Researcher: The target is a Nudix hydrolase domain-containing protein from Bacillota: MRIRKCSRAVIVNEFNKILLQKFEFKDVVGNKVLWVTPGGGVKENETPVEALKRELNEELGIVIDIHDKPIFEMDVLIEGKKGPFISREIYYQIAIQSDTILSIENMTKNEKDTFIELKWWSKEELQKIENFAPREILNYF

The starting nanobody, numbered sequentially like the target, is: QLQLVESGGGLVQAGGSMRLSCAASRNFDINTMGWHRQAPGKQRELVAKIFITLITYADSVKGRFTISRDNTKNTVYLQMNSLKVEDTAVYYCAAYPKGDSSPYWGQGTQVTVSS

Predicted complex (target, then binder):
């Protein structure tokens, strides 16, 4: 079974809130609205760190250095259109200030079409909803 | 329960210097510590905060005040130089332990700057 690498960020601010993005995903099962961590696929010519820097610039308009080792990794079985594959999700923790200017201008057209909003979540708030991924982020507030 | 113990403060002449300290309970993991102040008849305002290594100052204190932190002691410091009468206030330590998005507050320490 093939493996696809993804690099993602658990972004925390000075008030111990985590930044999530709300997207509407259109897959074979139907439409699904979910709060997700910023990030995306690692390209053939990238390291996981390089991919995350690029994705954070595209999705949030920020430029940051990533110095730490991943905080966790997990494998997710995906039922893709071309058959099942493993998405290997590599997570980094990122600290930014709550007043950092964020921008969606660099998102792709498809991302802009499916993007709904950004929100800083407290742990208490996030524990009250079900439609976020991954559940493991509750450990990193 | 997280406890914050402030020290320093008192009376100083304009142009003088003063250093505040705030020690948090040693067994807490705290991302953010800082200082707020409240002058008579005014609302409490941010003075300075330190989030891991990222520092923020209020515009009114930039260049005069320096915040620093000793993580091994869970202690934050505020070095206040070139003090002005307008700096007269009760100074409160604030801390955000991991998992909490609301701060814990110290009891406050009076700083009085005389002309």
């Amino acid at each position: 079974m093939r493996i696809r690498k993804c690099s993602r960020a658990v972004i925390v601010n000075e008030f111990n809130k985590i930044l999530l993005q709300k997207f509407e995903f259109k897959d074979v099962v139907g439409n699904k609205v979910l709060w997700v961590t910023p990030g995306g696929g690692v390209k053939e010519n990238e390291t996981p760190v390089e991919a995350l820097k690029r994705e954070l610039n595209e999705e949030l308009g920020i430029v940051i250095d990533i110095h730490d080792k991943p905080i966790f990794e997990m494998d997710v079985l995906i039922e893709g259109k071309k058959g099942p594959f493993i998405s290997r999700e590599i997570y980094y923790q990122i600290a930014i200030q709550s007043d950092t200017i964020l921008s969606i201008e660099n998102m792709t057209k498809n991302e802009k079409d499916t993007f709904i909003e950004l929100k800083w979540w407290s742990k208490e708030e996030l524990q009250k909803i079900e439609n976020f991924a991954p559940r493991e982020i509750l450990n990193y507030f | 329960q997280l406890q914050l113990v402030e020290s320093g403060g008192g009376l100083v002449q304009a142009g003088g210097s003063m250093r505040l300290s705030c020690a948090a309970s040693r067994n807490f993991d705290i991302n953010t510590m800082g200082w707020h102040r409240q002058a008579p008849g005014k609302q409490r305002e941010l003075v300075a905060k330190i989030f891991i290594t990222l520092i923020t100052y209020a515009d009114s204190v930039k260049g005069r005040f320096t915040i620093s932190r000793d993580n091994t002691k869970n202690t934050v410091y505020l070095q206040m130089n070139s003090l002005k009468v307008e700096d007269t206030a009760v100074y409160y330590c604030a801390a955000y332990p991991k998992g909490d998005s609301s701060p814990y507050w110290g009891q406050g320490t009076q700083v009085t700057v005389s002309s």

Modeller: All structures and binding outcomes here are computed predictions, not measurements.

Researcher: What do Tyr96→Asn and Gly99→Glu, in the binder's CDR3 loop, do?

Modeller: They are predicted to destabilize the complex greatly. Tyr96 rests against target Phe15 and hydrogen-bonds through its backbone to target Asn16, while Gly99 grazes the surface. The variant has no reliable placement. Losing a hydrophobic partner for Phe15 may matter, but the two mutations cannot be separated.

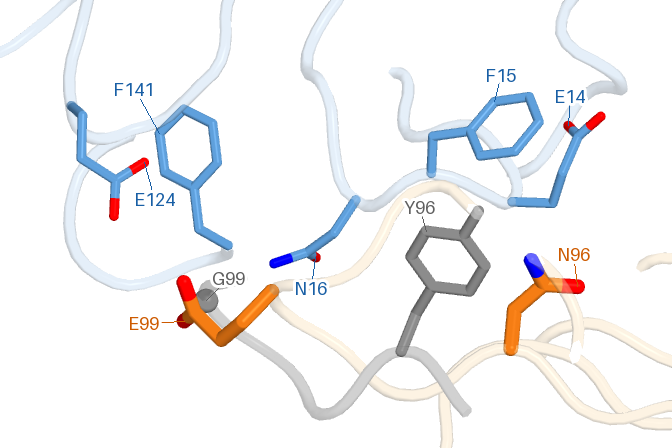
Tyr96→Asn and Gly99→Glu, old side chains in gray and new in orange, with target Phe15, Asn16 and Phe141 in blue. Throughout, dashed lines are the polar contacts of just the one model drawn; a bond that most other predictions lack is treated as absent in the text.

Researcher: How about Leu54→Ile in CDR2 with Pro97→Arg in CDR3?

Modeller: The modelled interaction gets much weaker. Originally, Leu54 lies against target Gln97 and the Pro97 backbone hydrogen-bonds to target Asn16; afterwards, the binder's position is uncertain. Proline's rigid ring may help shape the loop for that bond.

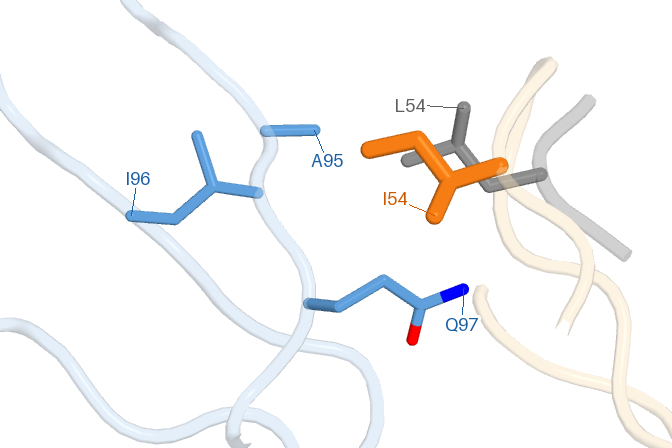
Leu54→Ile beside target Ala95, Ile96 and Gln97.

Researcher: And Lys49→Tyr in CDR2 with Ser101→Asn in CDR3?

Modeller: This step is predicted to weaken binding sharply. Lys49 forms a salt bridge with target Glu14, which neutral tyrosine cannot replace. Ser101 hydrogen-bonds to the target's Phe15 backbone and sits against its Lys17. No dependable arrangement emerges for the variant.

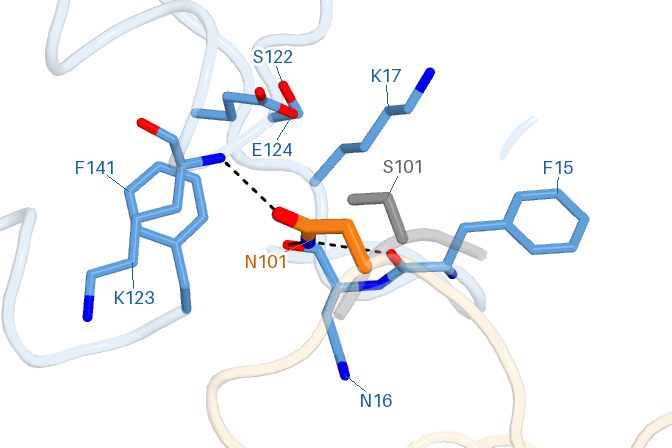
Ser101→Asn near target Phe15, Asn16 and Lys17.

Researcher: What happens with Asp100→Gly and Ser101→Thr, neighbours in CDR3?

Modeller: They are predicted to destabilize the complex severely, leaving the new contacts unclear. Asp100 hydrogen-bonds to target Asn16 through its backbone. Glycine could do so too but may loosen the loop, while threonine's extra methyl may disturb the bond to target Phe15.

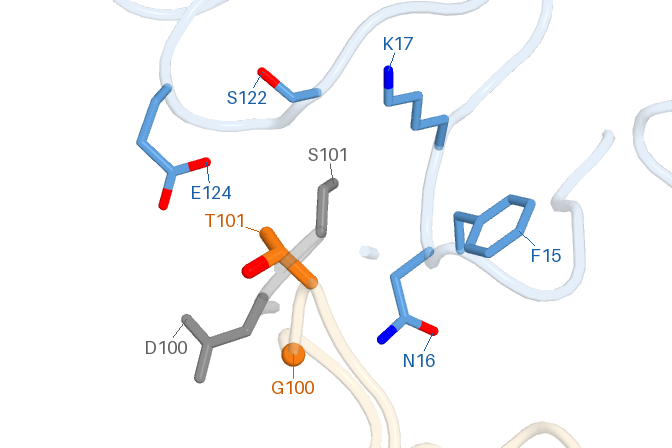
Asp100→Gly and Ser101→Thr with target Phe15, Asn16 and Lys17.

Researcher: What about Phe28→Ile in CDR1 and Ile52→Gly in CDR2?

Modeller: The modelled interaction becomes far weaker, with no trustworthy placement. The contacts do not explain this: Phe28 has no steady partner on the target, and Ile52 only brushes target Ala95.

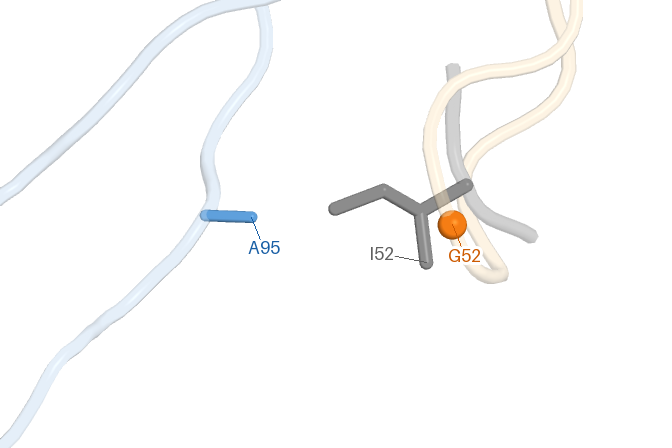
Ile52→Gly next to target Ala95.

Researcher: How does Phe51→Leu in CDR2 fare with Asp100→Tyr?

Modeller: The pair is predicted to weaken binding greatly, so the starting sequence remains the working design. The Phe51 ring covers target Val12, Asn13, Glu14 and Ala95. Leucine may fill that patch less well, though the variant cannot be placed reliably and Tyr100 could also be responsible.

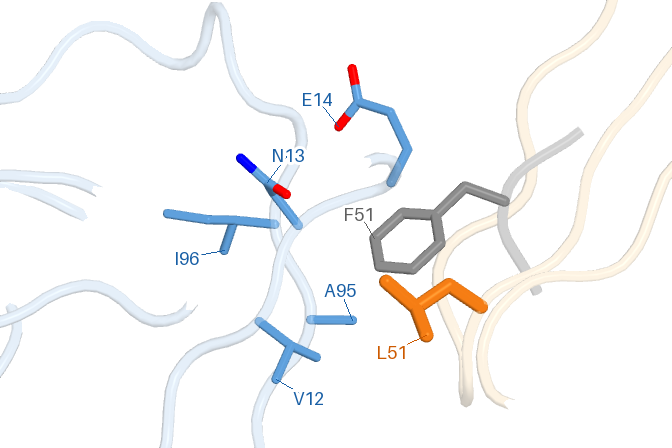
Phe51→Leu with target Val12, Asn13, Glu14 and Ala95.

Researcher: And Thr53→Gly in CDR2 with Tyr96→Ile?

Modeller: This step is predicted to stabilize the complex, and both mutations enter the working design. Binder Ile96 still leans on target Phe15, although its backbone bond to target Asn16 is gone. Position 53 has no steady contact before or after, but nearby Leu54 gains one with the target's own Ile96. Isoleucine may fit Phe15 better, or glycine may let CDR2 settle differently.

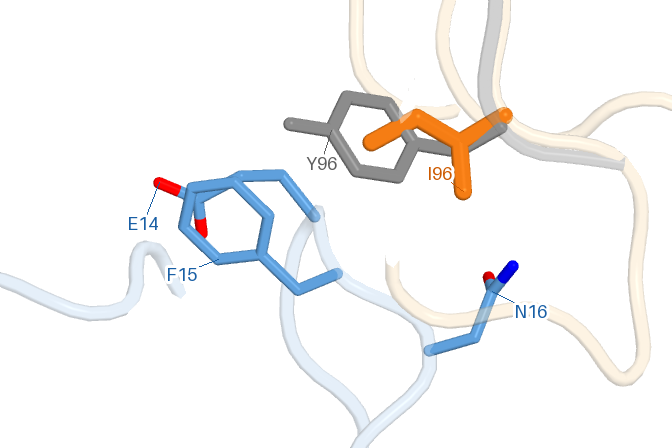
Tyr96→Ile beside target Glu14, Phe15 and Asn16.

Researcher: What comes of Ile52→Leu and Gly99→Pro?

Modeller: The modelled interaction gets stronger, and both are carried forward. Pro99 rests on target Lys123 and Phe141, which glycine only skims, while Leu52 remains marginal at target Ala95. Binder Ile96 recovers the backbone bond to target Asn16, and Leu54 loses contact with target Ile96 and Gln97. Proline plausibly adds nonpolar surface and stiffens CDR3, but its contribution is not isolated.

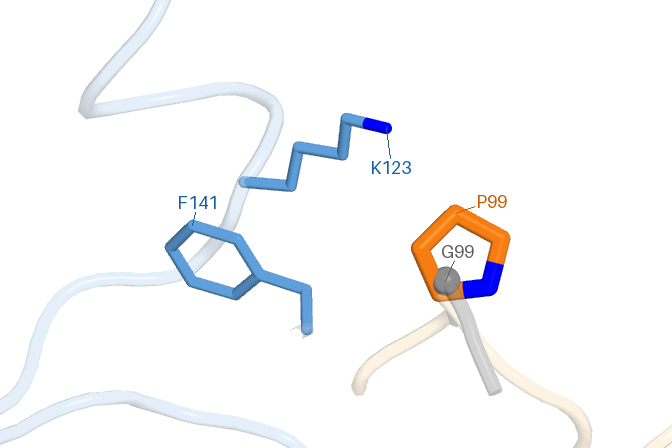
Gly99→Pro with target Lys123 and Phe141.

Researcher: How about Lys49→Ile and Phe51→Tyr?

Modeller: They are predicted to weaken binding substantially. Ile49 still touches target Glu14 but forms no salt bridge. Tyr51 hydrogen-bonds to the backbone of target Ile96 and Gln97, giving up contact with Val12 and Ala95. Leu52 settles onto target Ala95, and binder Ile96 loses its bond to target Asn16. The new hydrogen bonds apparently cannot repay these losses.

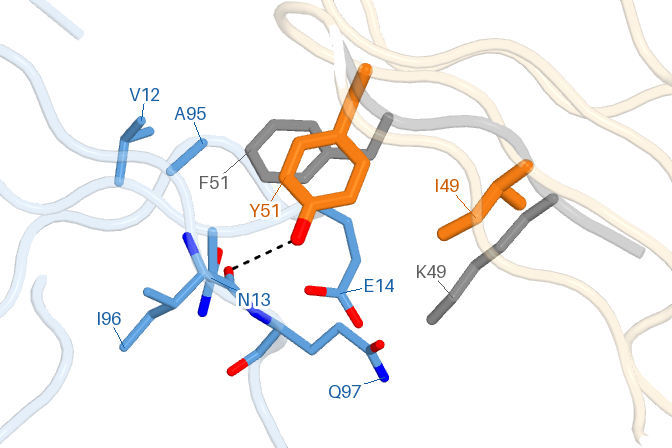
Lys49→Ile and Phe51→Tyr among target Val12, Glu14, Ala95, Ile96 and Gln97.

Researcher: What do Thr32→His in CDR1 and Ser101→Glu do?

Modeller: The modelled interaction weakens drastically, and no clear binding geometry remains. Thr32 touches target Glu14 and hydrogen-bonds to its backbone, as Ser101 does to that of target Phe15. Larger side chains may not fit where these small hydroxyl-bearing ones approach the main chain.

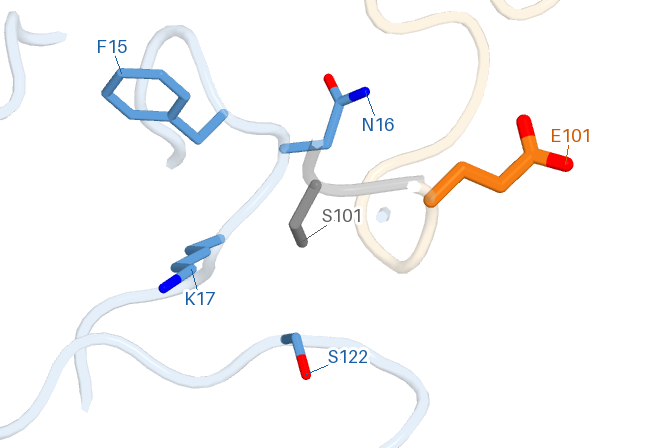
Ser101→Glu, overlaid on the working design's pose, near target Phe15, Lys17 and Ser122.

Researcher: What if Ile96→Tyr and Pro99→Gly restore two starting residues?

Modeller: That is predicted to destabilize the complex. Tyr96 keeps the contacts with target Phe15 and Asn16. Gly99 makes a backbone-to-backbone hydrogen bond with target Phe141, but proline's packing against Lys123 and Phe141 disappears. This suggests that Ile96, Pro99 or both contribute to the earlier gains.

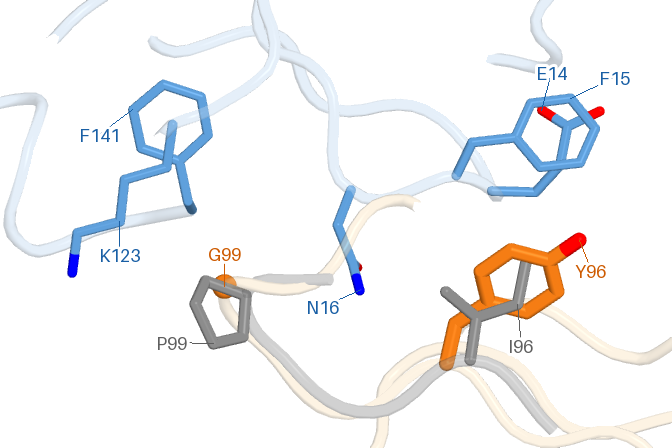
Ile96→Tyr and Pro99→Gly with target Phe15, Asn16, Lys123 and Phe141.

Researcher: And Ile96→Val with Ser101→Thr?

Modeller: The modelled interaction gets weaker. Val96 retains isoleucine's contacts, whereas Thr101 lies against target Lys17 and Ser122 without bonding to Phe15. Elsewhere, Lys49 gains a hydrogen bond to target Gln97, and Leu52 rests on target Ala95. The missing serine bond or valine's smaller surface may outweigh those additions.

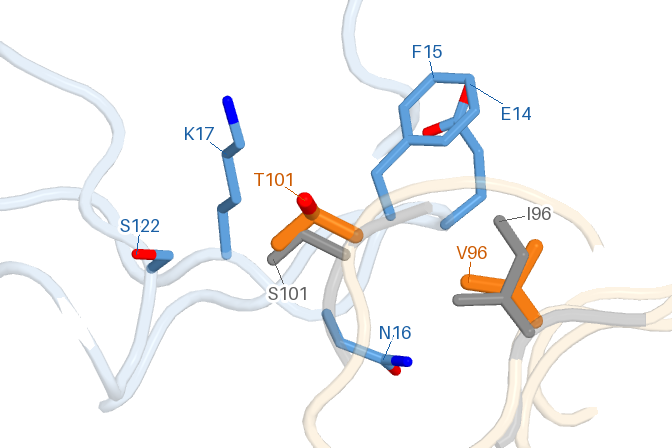
Ile96→Val and Ser101→Thr near target Phe15, Lys17 and Ser122.

Researcher: How do Lys49→Tyr and Phe51→Ile fare?

Modeller: They are predicted to destabilize the complex greatly, and the binder finds no convincing position. Both original residues touch target Glu14, so removing the positive charge and the phenyl ring together may leave that region poorly matched.

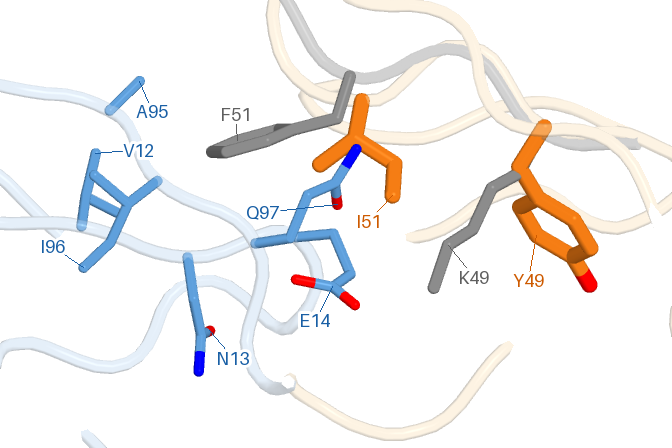
Lys49→Tyr and Phe51→Ile, laid onto the working design's pose, with target Val12, Glu14 and Ala95.

Researcher: What about Lys49→Leu with Ile96→Asp?

Modeller: This step is predicted to weaken binding severely, with the new contacts unresolved. Leucine cannot form the salt bridge to target Glu14, and aspartate puts a charge where isoleucine meets the ring of target Phe15. Either could be costly.

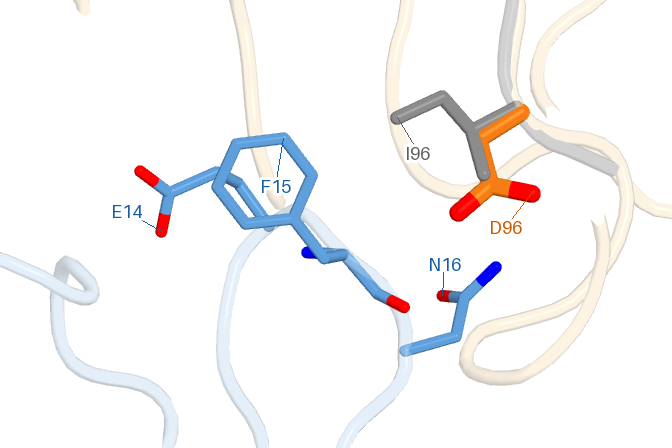
Ile96→Asp, superposed on the working design's pose, beside target Glu14, Phe15 and Asn16.

Researcher: And Phe51→Asn with Leu54→Phe?

Modeller: The modelled interaction becomes much weaker, without a credible docking arrangement. In the working design, both residues rest on target Ala95. Small, polar asparagine probably covers less of that patch, and a ring at 54 may crowd it.

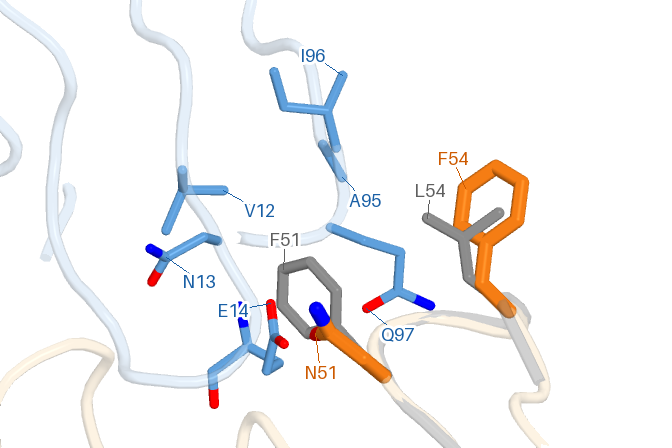
Phe51→Asn and Leu54→Phe, overlaid on the working design's pose, near target Val12, Ala95 and Gln97.

Researcher: What follows from Leu52→Asp and Ile96→Tyr?

Modeller: They are predicted to destabilize the complex heavily, leaving the binder's placement in doubt. Tyr96 contacts target Phe15 and Asn16 in other designs, so suspicion falls on Asp52 or the combination. Leu52's faint contact with target Ala95 offers little explanation.

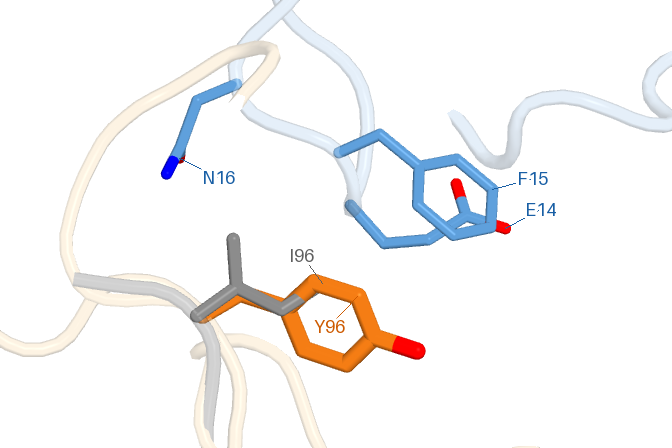
Ile96→Tyr, laid onto the working design's pose, with target Glu14, Phe15 and Asn16.

Researcher: How about Phe51→Met and Thr56→Gln, both in CDR2?

Modeller: The modelled interaction gets far weaker, and its geometry is uncertain. Flexible methionine may substitute poorly for a flat ring against target Val12 and Ala95. Thr56 hydrogen-bonds to target Gln97, and the longer glutamine may not reproduce that bond.

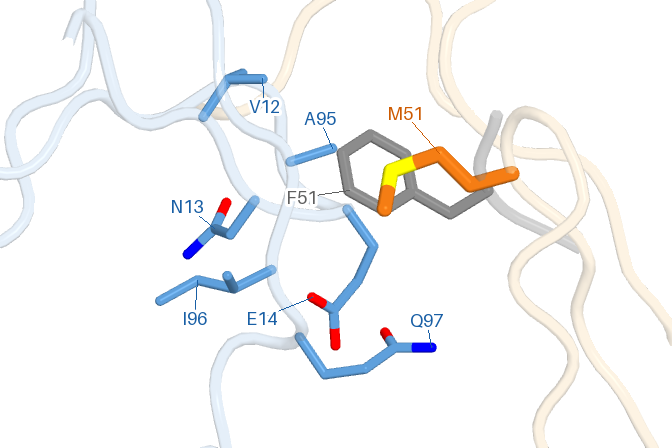
Phe51→Met, superposed on the working design's pose, among target Val12, Asn13, Glu14 and Ala95.

Researcher: What do Leu52→Ser and Pro99→Gly do?

Modeller: They are predicted to weaken binding. Ser52, like leucine, hardly reaches target Ala95, and Gly99 only skims target Asn16, Lys123 and Phe141. Binder Asn31 and Leu54 gain packing against target Asn16 and Ile96 respectively, but binder Ile96 loses its backbone bond to Asn16. This fits a useful role for proline, without proving it.

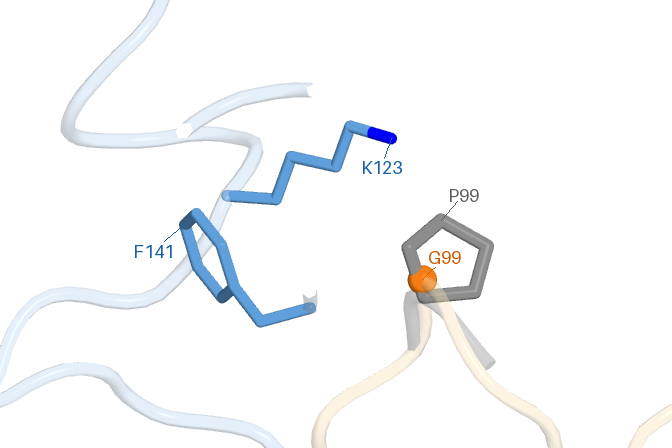
Pro99→Gly beside target Lys123 and Phe141.

Researcher: Which design is best overall?

Modeller: The working design with Ile52→Leu, Thr53→Gly, Tyr96→Ile and Gly99→Pro. Its modelled interaction is far stronger than the starting design's, with moderate confidence in the interface. Its sequence is: QLQLVESGGGLVQAGGSMRLSCAASRNFDINTMGWHRQAPGKQRELVAKIFLGLITYADSVKGRFTISRDNTKNTVYLQMNSLKVEDTAVYYCAAIPKPDSSPYWGQGTQVTVSS

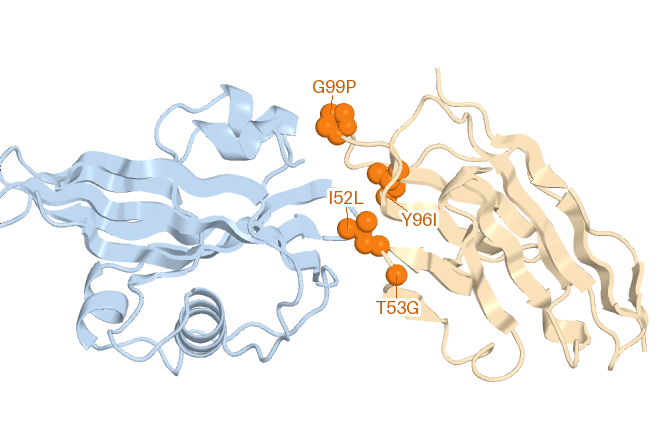
The whole final complex, with the target pale blue, the binder pale orange and side chains that differ from the start as orange spheres.

Researcher: What does this target want from a binder?

Modeller: The predictions favor a close fit around target residues 12 to 17. On the binder, that means positive Lys49 against Glu14, aromatic Phe51 across Val12 to Glu14 and Ala95, and hydrophobic Ile96 against Phe15. Small hydroxyl side chains, Thr32 and Ser101, bond to the target's backbone, while Asn31 and the binder backbone at 96, 97 and 100 hold target Asn16.

Around that core, Thr56 bonds to target Gln97, Leu54 meets target Ala95, Lys98 touches target Phe141 and bonds to its backbone, and rigid Pro99 covers target Lys123 and Phe141.

The predictions disfavor removing the charge at 49, replacing Phe51 even with tyrosine, enlarging Ser101, putting asparagine or aspartate at 96, or giving up the hydrophobic side chain at 52. Because every step pairs two mutations, each of these preferences remains an inference.